Scientist: An arginine sits on a loop beside a helix carrying glutamate and leucine. This site belongs to our target, a gamma-glutamylcyclotransferase family protein from scallops (Pectinidae).

The target is: MKVFVYGTLQRGQPNFQLFDDTKDGCYKSLGVGMTTKKYPLVIASKFNIPFMLPVEGTGNKIKGEVYEVDDRMLEVLDELERHPTFYRREMIPVTSEDGSTVDCGCYLLFNFREDLLKLPFYDTYDSNGSHDLPYVPSSSRDVGKNYNLISSVKNVD

The starting minibinder is: QSEEEARRLMQRILRENKGKSDEEIAAAIAREMAAAGYSPVQVLELLKKAVNDKKYRAYLQYIFP

Computed backbone of the complex, before any changes:
């Protein structure tokens, strides 16, 4: 299965090593890709997590990377991204470097708080980008009891 | 770092933090396992073996993304 990654799982980004750390799974880079449709890409929560929002036609065409993954790697990605409850993996068309269009699995934040649409929209993600919103890995996160990541970005009904 | 060393470390973290909130336990797991050089994938796999599904789901939400 092909997956399109746009955030911390990109090469040179904080969570890329997840691919190599999944010893019983396989992946292969298929190079850079760009979404054929526009989506909002925001950096949100106090942990500066990148989120692509399922609002087609708003924001930018998103630059990212395409990977071919086996079933085991996909299982690990779905588990860590908590598909379908936190992110939901959806098939979206992605334009590859050769100009061909392929359908890729992509993790989008459904049921998101409307105020996320007021944040800056990006066309690419770099944790150390000019936005000055570096990703905070879970190993560095505060143990404060008053912050809930889910309610900070999703509607809680 | 062997799988057995990782399992022993996870068990020690769970024992030393027994009685704390799920958030506090998950933060301790994330911090101490990362300090020992273990990845989120290795932590996920160890946690599946170390606790029941309810605790696994509760802790995972604080470990990733």
């Amino acid at each position: 299965m092909k997956v399109f990654v746009y955030g911390t799982l990109q090469r040179g980004q904080p969570n890329f090593q997840l691919f190599d750390d999944t010893k019983d799974g396989c992946y292969k880079s298929l190079g850079v890709g760009m979404t054929t449709k526009k989506y909002p890409l925001v950096i949100a929560s106090k942990f500066n997590i990148p989120f692509m929002l399922p609002v087609e036609g708003t924001g930018n065409k998103i630059k990212g990377e395409v990977y071919e993954v086996d079933d085991r790697m996909l299982e690990v990605l779905d588990e860590l991204e908590r598909h379908p409850t936190f992110y939901r993996r959806e098939m979206i068309p992605v334009t590859s470097e050769d100009g061909s269009t392929v359908d890729c699995g992509c993790y989008l934040l459904f049921n998101f708080r409307e105020d996320l649409l007021k944040l800056p929209f990006y066309d690419t993600y770099d944790s150390n980008g000019s936005h000055d919103l570096p990703y905070v890995p879970s190993s560095s996160r505060d143990v404060g009891k008053n912050y809930n990541l889910i309610s900070s970005v999703k509607n809680v009904d | 770092q062997s799988e057995e060393e990782a399992r022993r470390l996870m068990q020690r973290i769970l024992r030393e933090n027994k009685g704390k909130s799920d958030e506090e336990i998950a933060a301790a797991i994330a911090r101490e396992m990362a300090a020992a050089g273990y990845s989120p994938v290795q932590v996920l796999e160890l946690l599946k073996k170390a606790v029941n599904d309810k605790k696994y789901r509760a802790y995972l939400q604080y470990i990733f993304p």

Colleague: All structures and binding outcomes here are computed predictions, with nothing measured in an assay.

Scientist: What comes of the binder swaps E23N, R31K and R57E?

Colleague: Predicted affinity increases, making this candidate the working design. In helix 2, E23 only grazes the target, whereas N23 hydrogen-bonds to the backbone of target G144, K145 and Y147. Position 31 still just brushes target S139. In helix 4, position 57 trades a salt bridge with target E79 for one with the loop arginine, R82. Either new interaction could contribute.

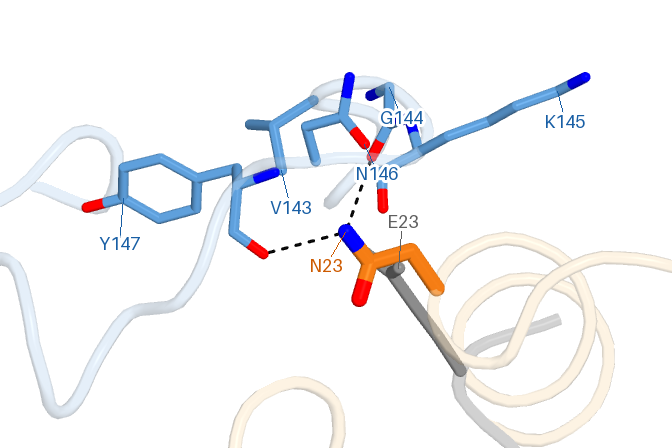
E23N beside target G144, K145 and Y147, with the old side chain gray, the new one orange and target residues blue. In every panel, a dashed line is a polar contact in that particular model; the text goes by what most predictions agree on, which may be fewer bonds.

Scientist: And N23E, P40E, L46A and F64P?

Colleague: Predicted binding is greatly reduced, and no reliable pose emerges. Binder P40 and L46 have little or no target contact to lose. Likelier causes are removing the N23 amide and the F64 ring, which rests against target N15, L18, L80 and E81 from the binder's tail.

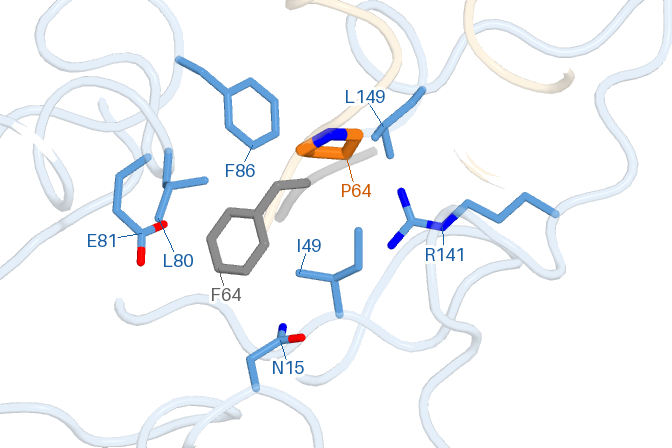
F64P with target N15, L80, E81 and F86.

Scientist: What does L60Q do alone?

Colleague: Predicted binding is essentially unchanged, so the leucine stays. Both side chains lie against target R82. Glutamine adds hydrogen bonds to it and to the target E79 backbone, perhaps only repaying the cost of shedding water.

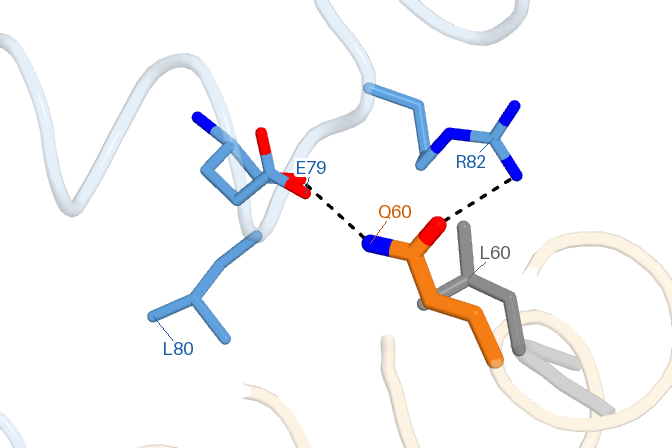
L60Q beside target E79, L80 and R82.

Scientist: How about N23E, K31R and F64H?

Colleague: This candidate underperforms badly in silico and cannot be placed with confidence. Positions 23 and 31 merely regain their starting residues, so suspicion falls on histidine, which may be too polar to replace phenylalanine against the target's leucines.

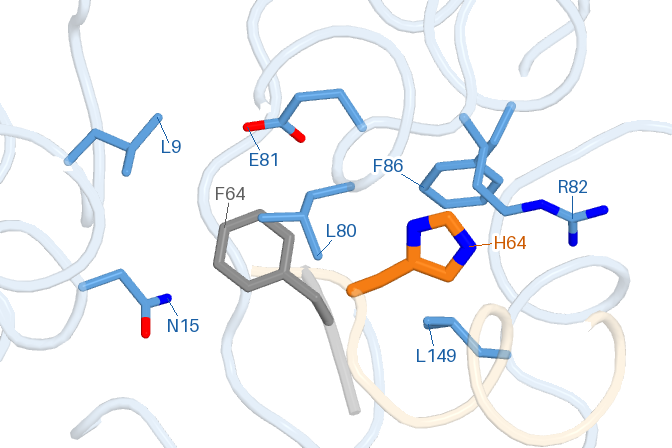
F64H with target N15, L80, E81 and F86.

Scientist: And N23S, K31G and L44E?

Colleague: Predicted affinity decreases sharply, leaving the pose uncertain. Serine may be too short for asparagine's hydrogen bonds, glycine can loosen helix 2, and glutamate puts charge where binder L44 meets target L80. Their effects cannot be separated.

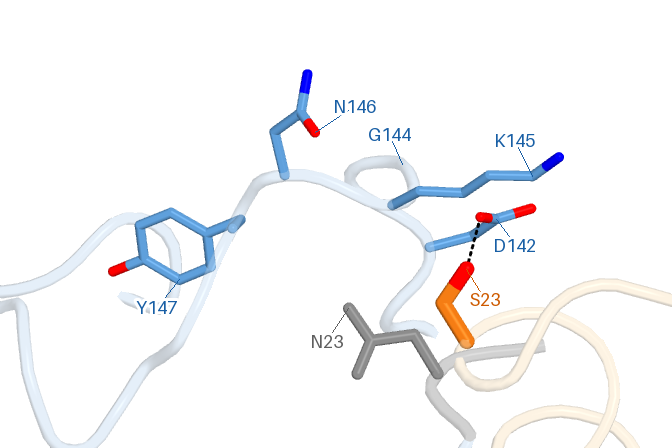
N23S near target G144, K145 and Y147.

Scientist: What if L60Q comes with Y62L and P65Q?

Colleague: Predicted binding holds level, and the working design stands. Binder L62 keeps tyrosine's contact with target F47 but loses V143. Q65 gives up proline's packing against target I49 and Y87 while hydrogen-bonding to E81, and both new glutamines bond to the target L80 backbone. Polar gains may offset lost packing.

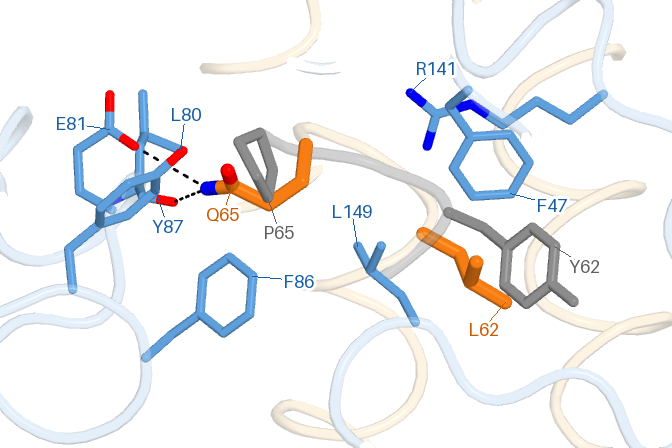
P65Q and Y62L with target F47, L80, E81 and R141.

Scientist: What follows from A34D, Y62H and F64I?

Colleague: Predicted binding is greatly improved, and all three swaps carry forward. Binder D34 hydrogen-bonds to target S139, which alanine only skims. H62 gives up target F47 and bonds to the backbone of S138. I64 leaves phenylalanine's partners for target R82, F86 and L149, while binder I63 settles against target L80. The rearranged tail may fit better, although binder N23 loses hydrogen bonds and no swap is isolated.

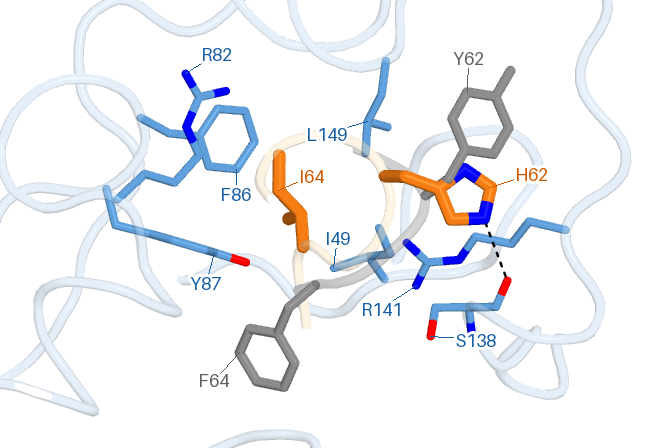
F64I and Y62H with target R82, F86, S138, R141 and L149.

Scientist: And E45D, in helix 3?

Colleague: There is little change in predicted affinity, so E45 remains. The shorter aspartate loses the salt bridge to target R72 but also escapes the like charge of target E79, and those effects may cancel.

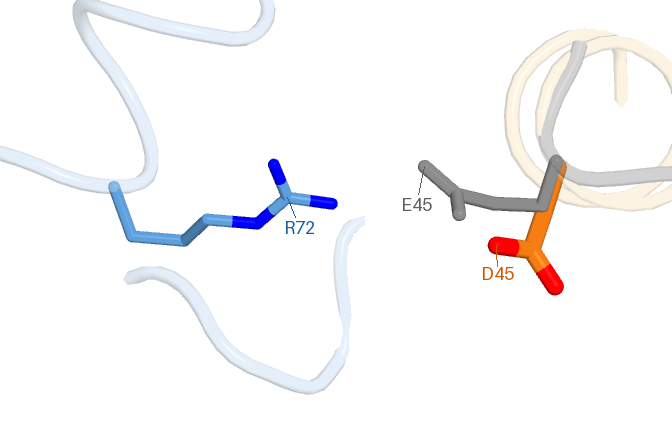
E45D with target R72.

Scientist: How do N23D, E24Y, I64Y and P65E fare?

Colleague: They underperform heavily in silico, with no dependable pose. Tyrosine may crowd the space I64 occupies by target F86 and L149, and glutamate puts charge where P65 meets target L80. The swaps at 23 and 24, near target K145, could also contribute.

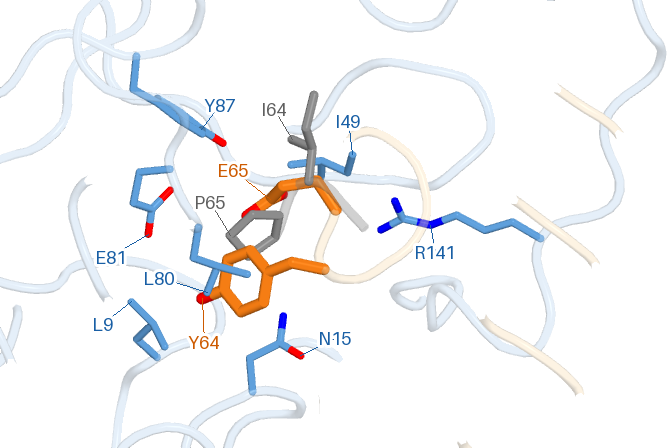
I64Y and P65E laid onto the earlier design's pose, with target L80, E81, Y87 and R141.

Scientist: What about K55A, in helix 4?

Colleague: It outperforms the working design in silico and replaces it. Neither residue makes steady target contact, so local contacts don't explain this. Elsewhere, binder N23 regains its bonds to the target G144 and K145 backbone, while D34 loses its bond to target S139. The effect may be indirect, since alanine favors helices.

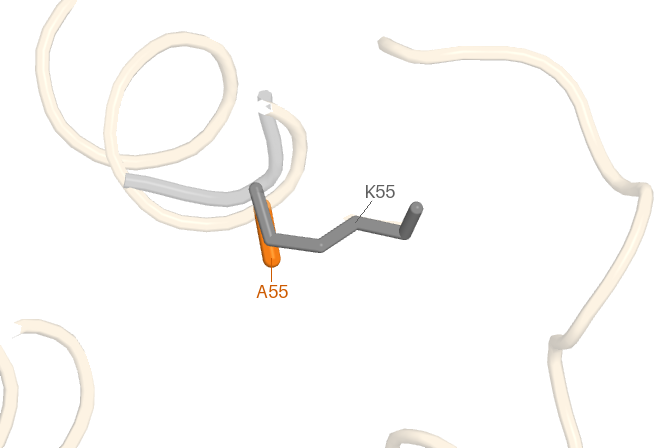
K55A, with no target residue close enough to draw.

Scientist: And L44R, H62L and P65Q?

Colleague: Predicted affinity decreases steeply. Binder R44 forms a salt bridge with target E79, but binder Y56 and L60 lose their hold on that glutamate. L62 drops the bond to target S138, and Q65 exchanges packing against target L80 for a hydrogen bond to E81. Arginine may displace better partners, though the blame could be shared.

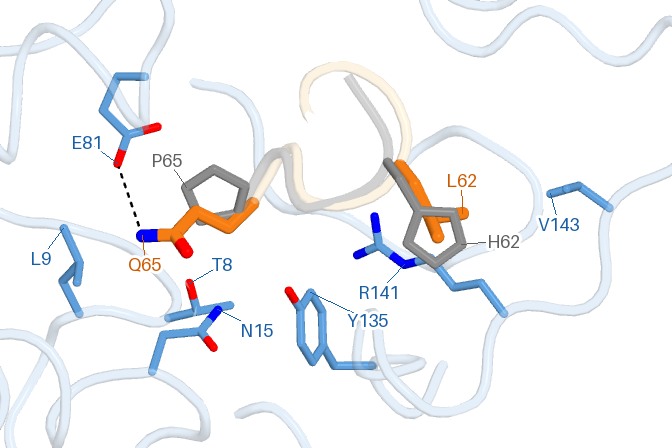
P65Q and H62L with target N15, E81 and R141.

Scientist: What happens with E45Y, E57Q and Q61R?

Colleague: Predicted binding is about the same, so none is kept. The salt bridges to target R72 and R82 disappear, while position 61 stays against target I150. This suggests neither bridge is essential.

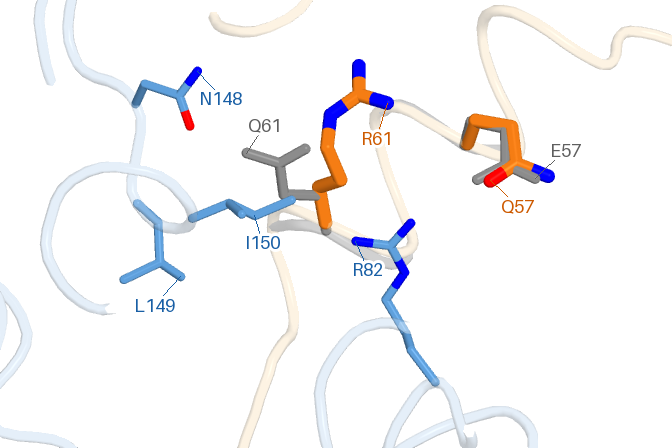
Q61R and E57Q with target R82 and I150.

Scientist: And I63S?

Colleague: The candidate ties in silico, and isoleucine stays. Serine loses the packing against target L80 and S138, but binder L44 and A30 respectively pick up those partners, which may compensate.

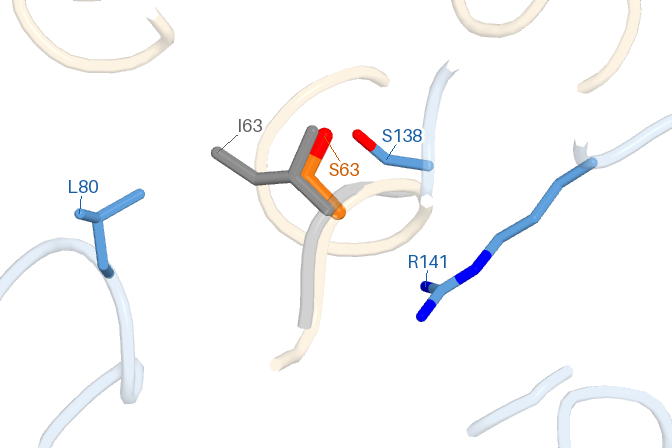
I63S near target L80, S138 and R141.

Scientist: How about D34F, E57Y and H62Y?

Colleague: Predicted binding is strongly reduced. Positions 34 and 62 keep their contacts, but Y57 loses the salt bridge to target R82, and binder I64 and P65 slip from target R82 and L80. Since the candidate with E57Q tolerates losing that bridge, aromatic bulk disturbing the fit seems the likelier cause.

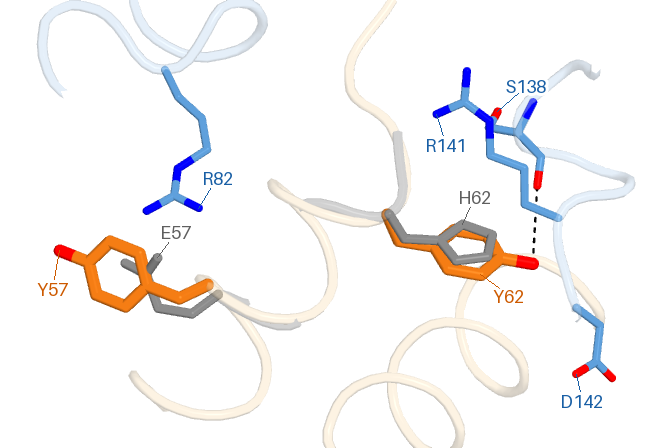
H62Y and E57Y with target R82, S138 and R141.

Scientist: What does L60Q do on this working design?

Colleague: Predicted affinity again barely moves, and the swap is not adopted. Glutamine keeps leucine's contact with target R82 and bonds to the E79 backbone. R82 gains a hydrogen bond from binder Q61 but loses binder E57 and I64, apparently an even trade.

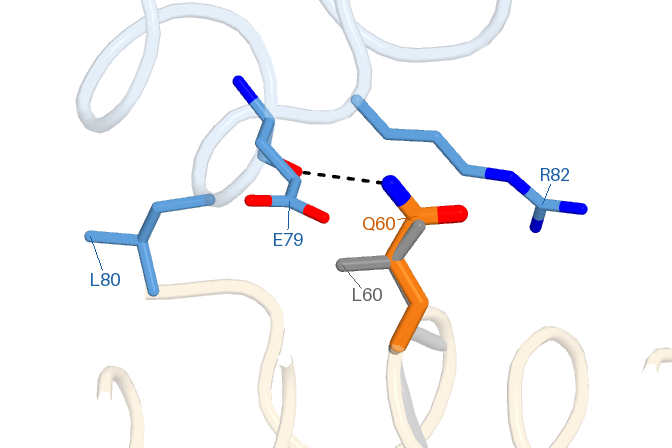
L60Q with target E79, L80 and R82.

Scientist: And E4R, P40I, L60Q and Q61I together?

Colleague: Predicted binding is improved, giving a new working design. Binder Q60 hydrogen-bonds to target R82 and the E79 backbone, while I61 keeps glutamine's contact with target I150 and adds R82. I40 lightly touches target L18 and L80, where proline has no steady contact, and position 4 stays off the interface. Because L60Q alone is neutral, the gain probably needs its companions, perhaps through the isoleucines' nonpolar surface.

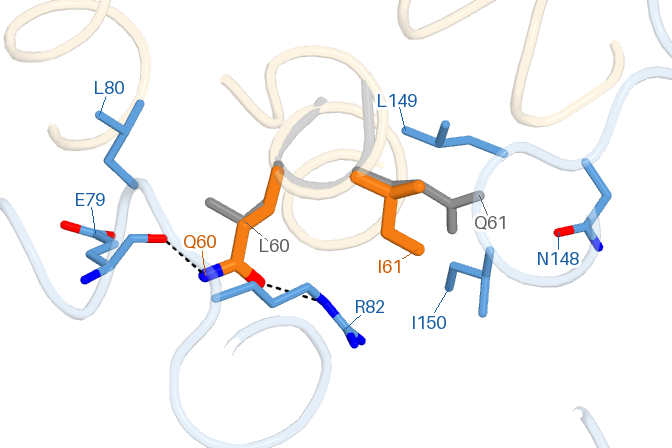
Q61I and L60Q with target E79, R82 and I150.

Scientist: What about H62L alone?

Colleague: Predicted binding is practically unchanged, so histidine remains. Leucine loses the contacts with target S138 but keeps the packing and backbone hydrogen bond with target R141, suggesting the S138 bond is dispensable.

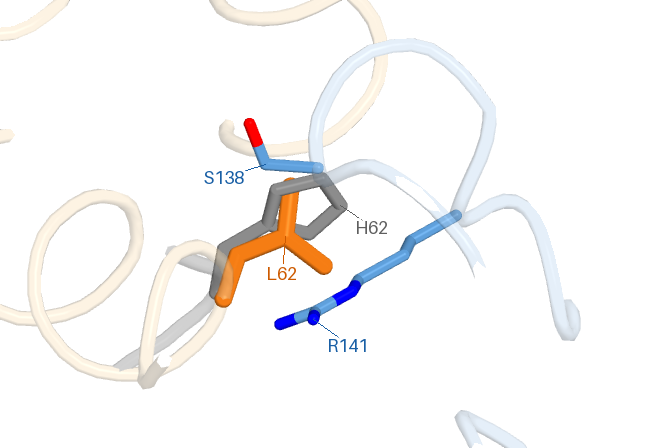
H62L beside target S138 and R141.

Scientist: Which design is best overall?

Colleague: The one carrying E4R, E23N, R31K, A34D, P40I, K55A, R57E, L60Q, Q61I, Y62H and F64I. It far outperforms the start in silico, with a confidently predicted interface.

Its sequence is: QSEREARRLMQRILRENKGKSDNEIAAAIAKEMDAAGYSIVQVLELLKKAVNDKAYEAYQIHIIP

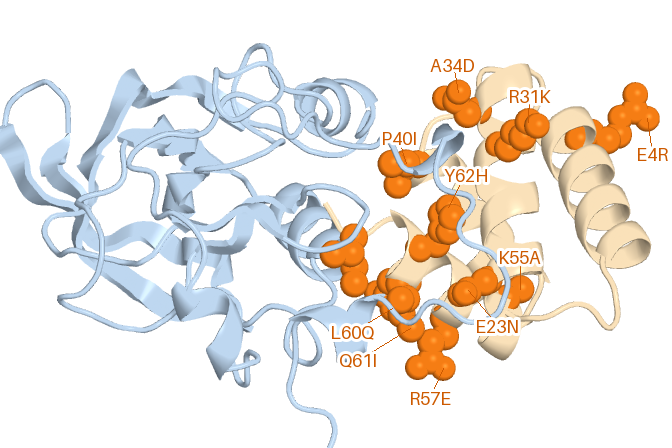
The whole final complex, with the target pale blue, the binder pale orange and side chains that differ from the start as orange spheres.

Scientist: So what does this target want from a binder?

Colleague: The predictions favor a compact nonpolar tail, with isoleucine at 64 against target F86, Y87 and L149, and proline at 65 against target L80. They also favor asparagine at 23 to bond with the target's loop backbone, and glutamine at 60 with isoleucine at 61 around target R82. These preferences come from grouped swaps, and only alanine at 55, off the interface, helps in isolation.

Binder positions 45, 62 and 63 tolerate some change, and extra hydrogen bonds or salt bridges do not reliably raise predicted affinity. The combinations to avoid include those placing proline, histidine or tyrosine at 64, either charge in place of leucine at 44, or aromatics at 34, 57 and 62 together.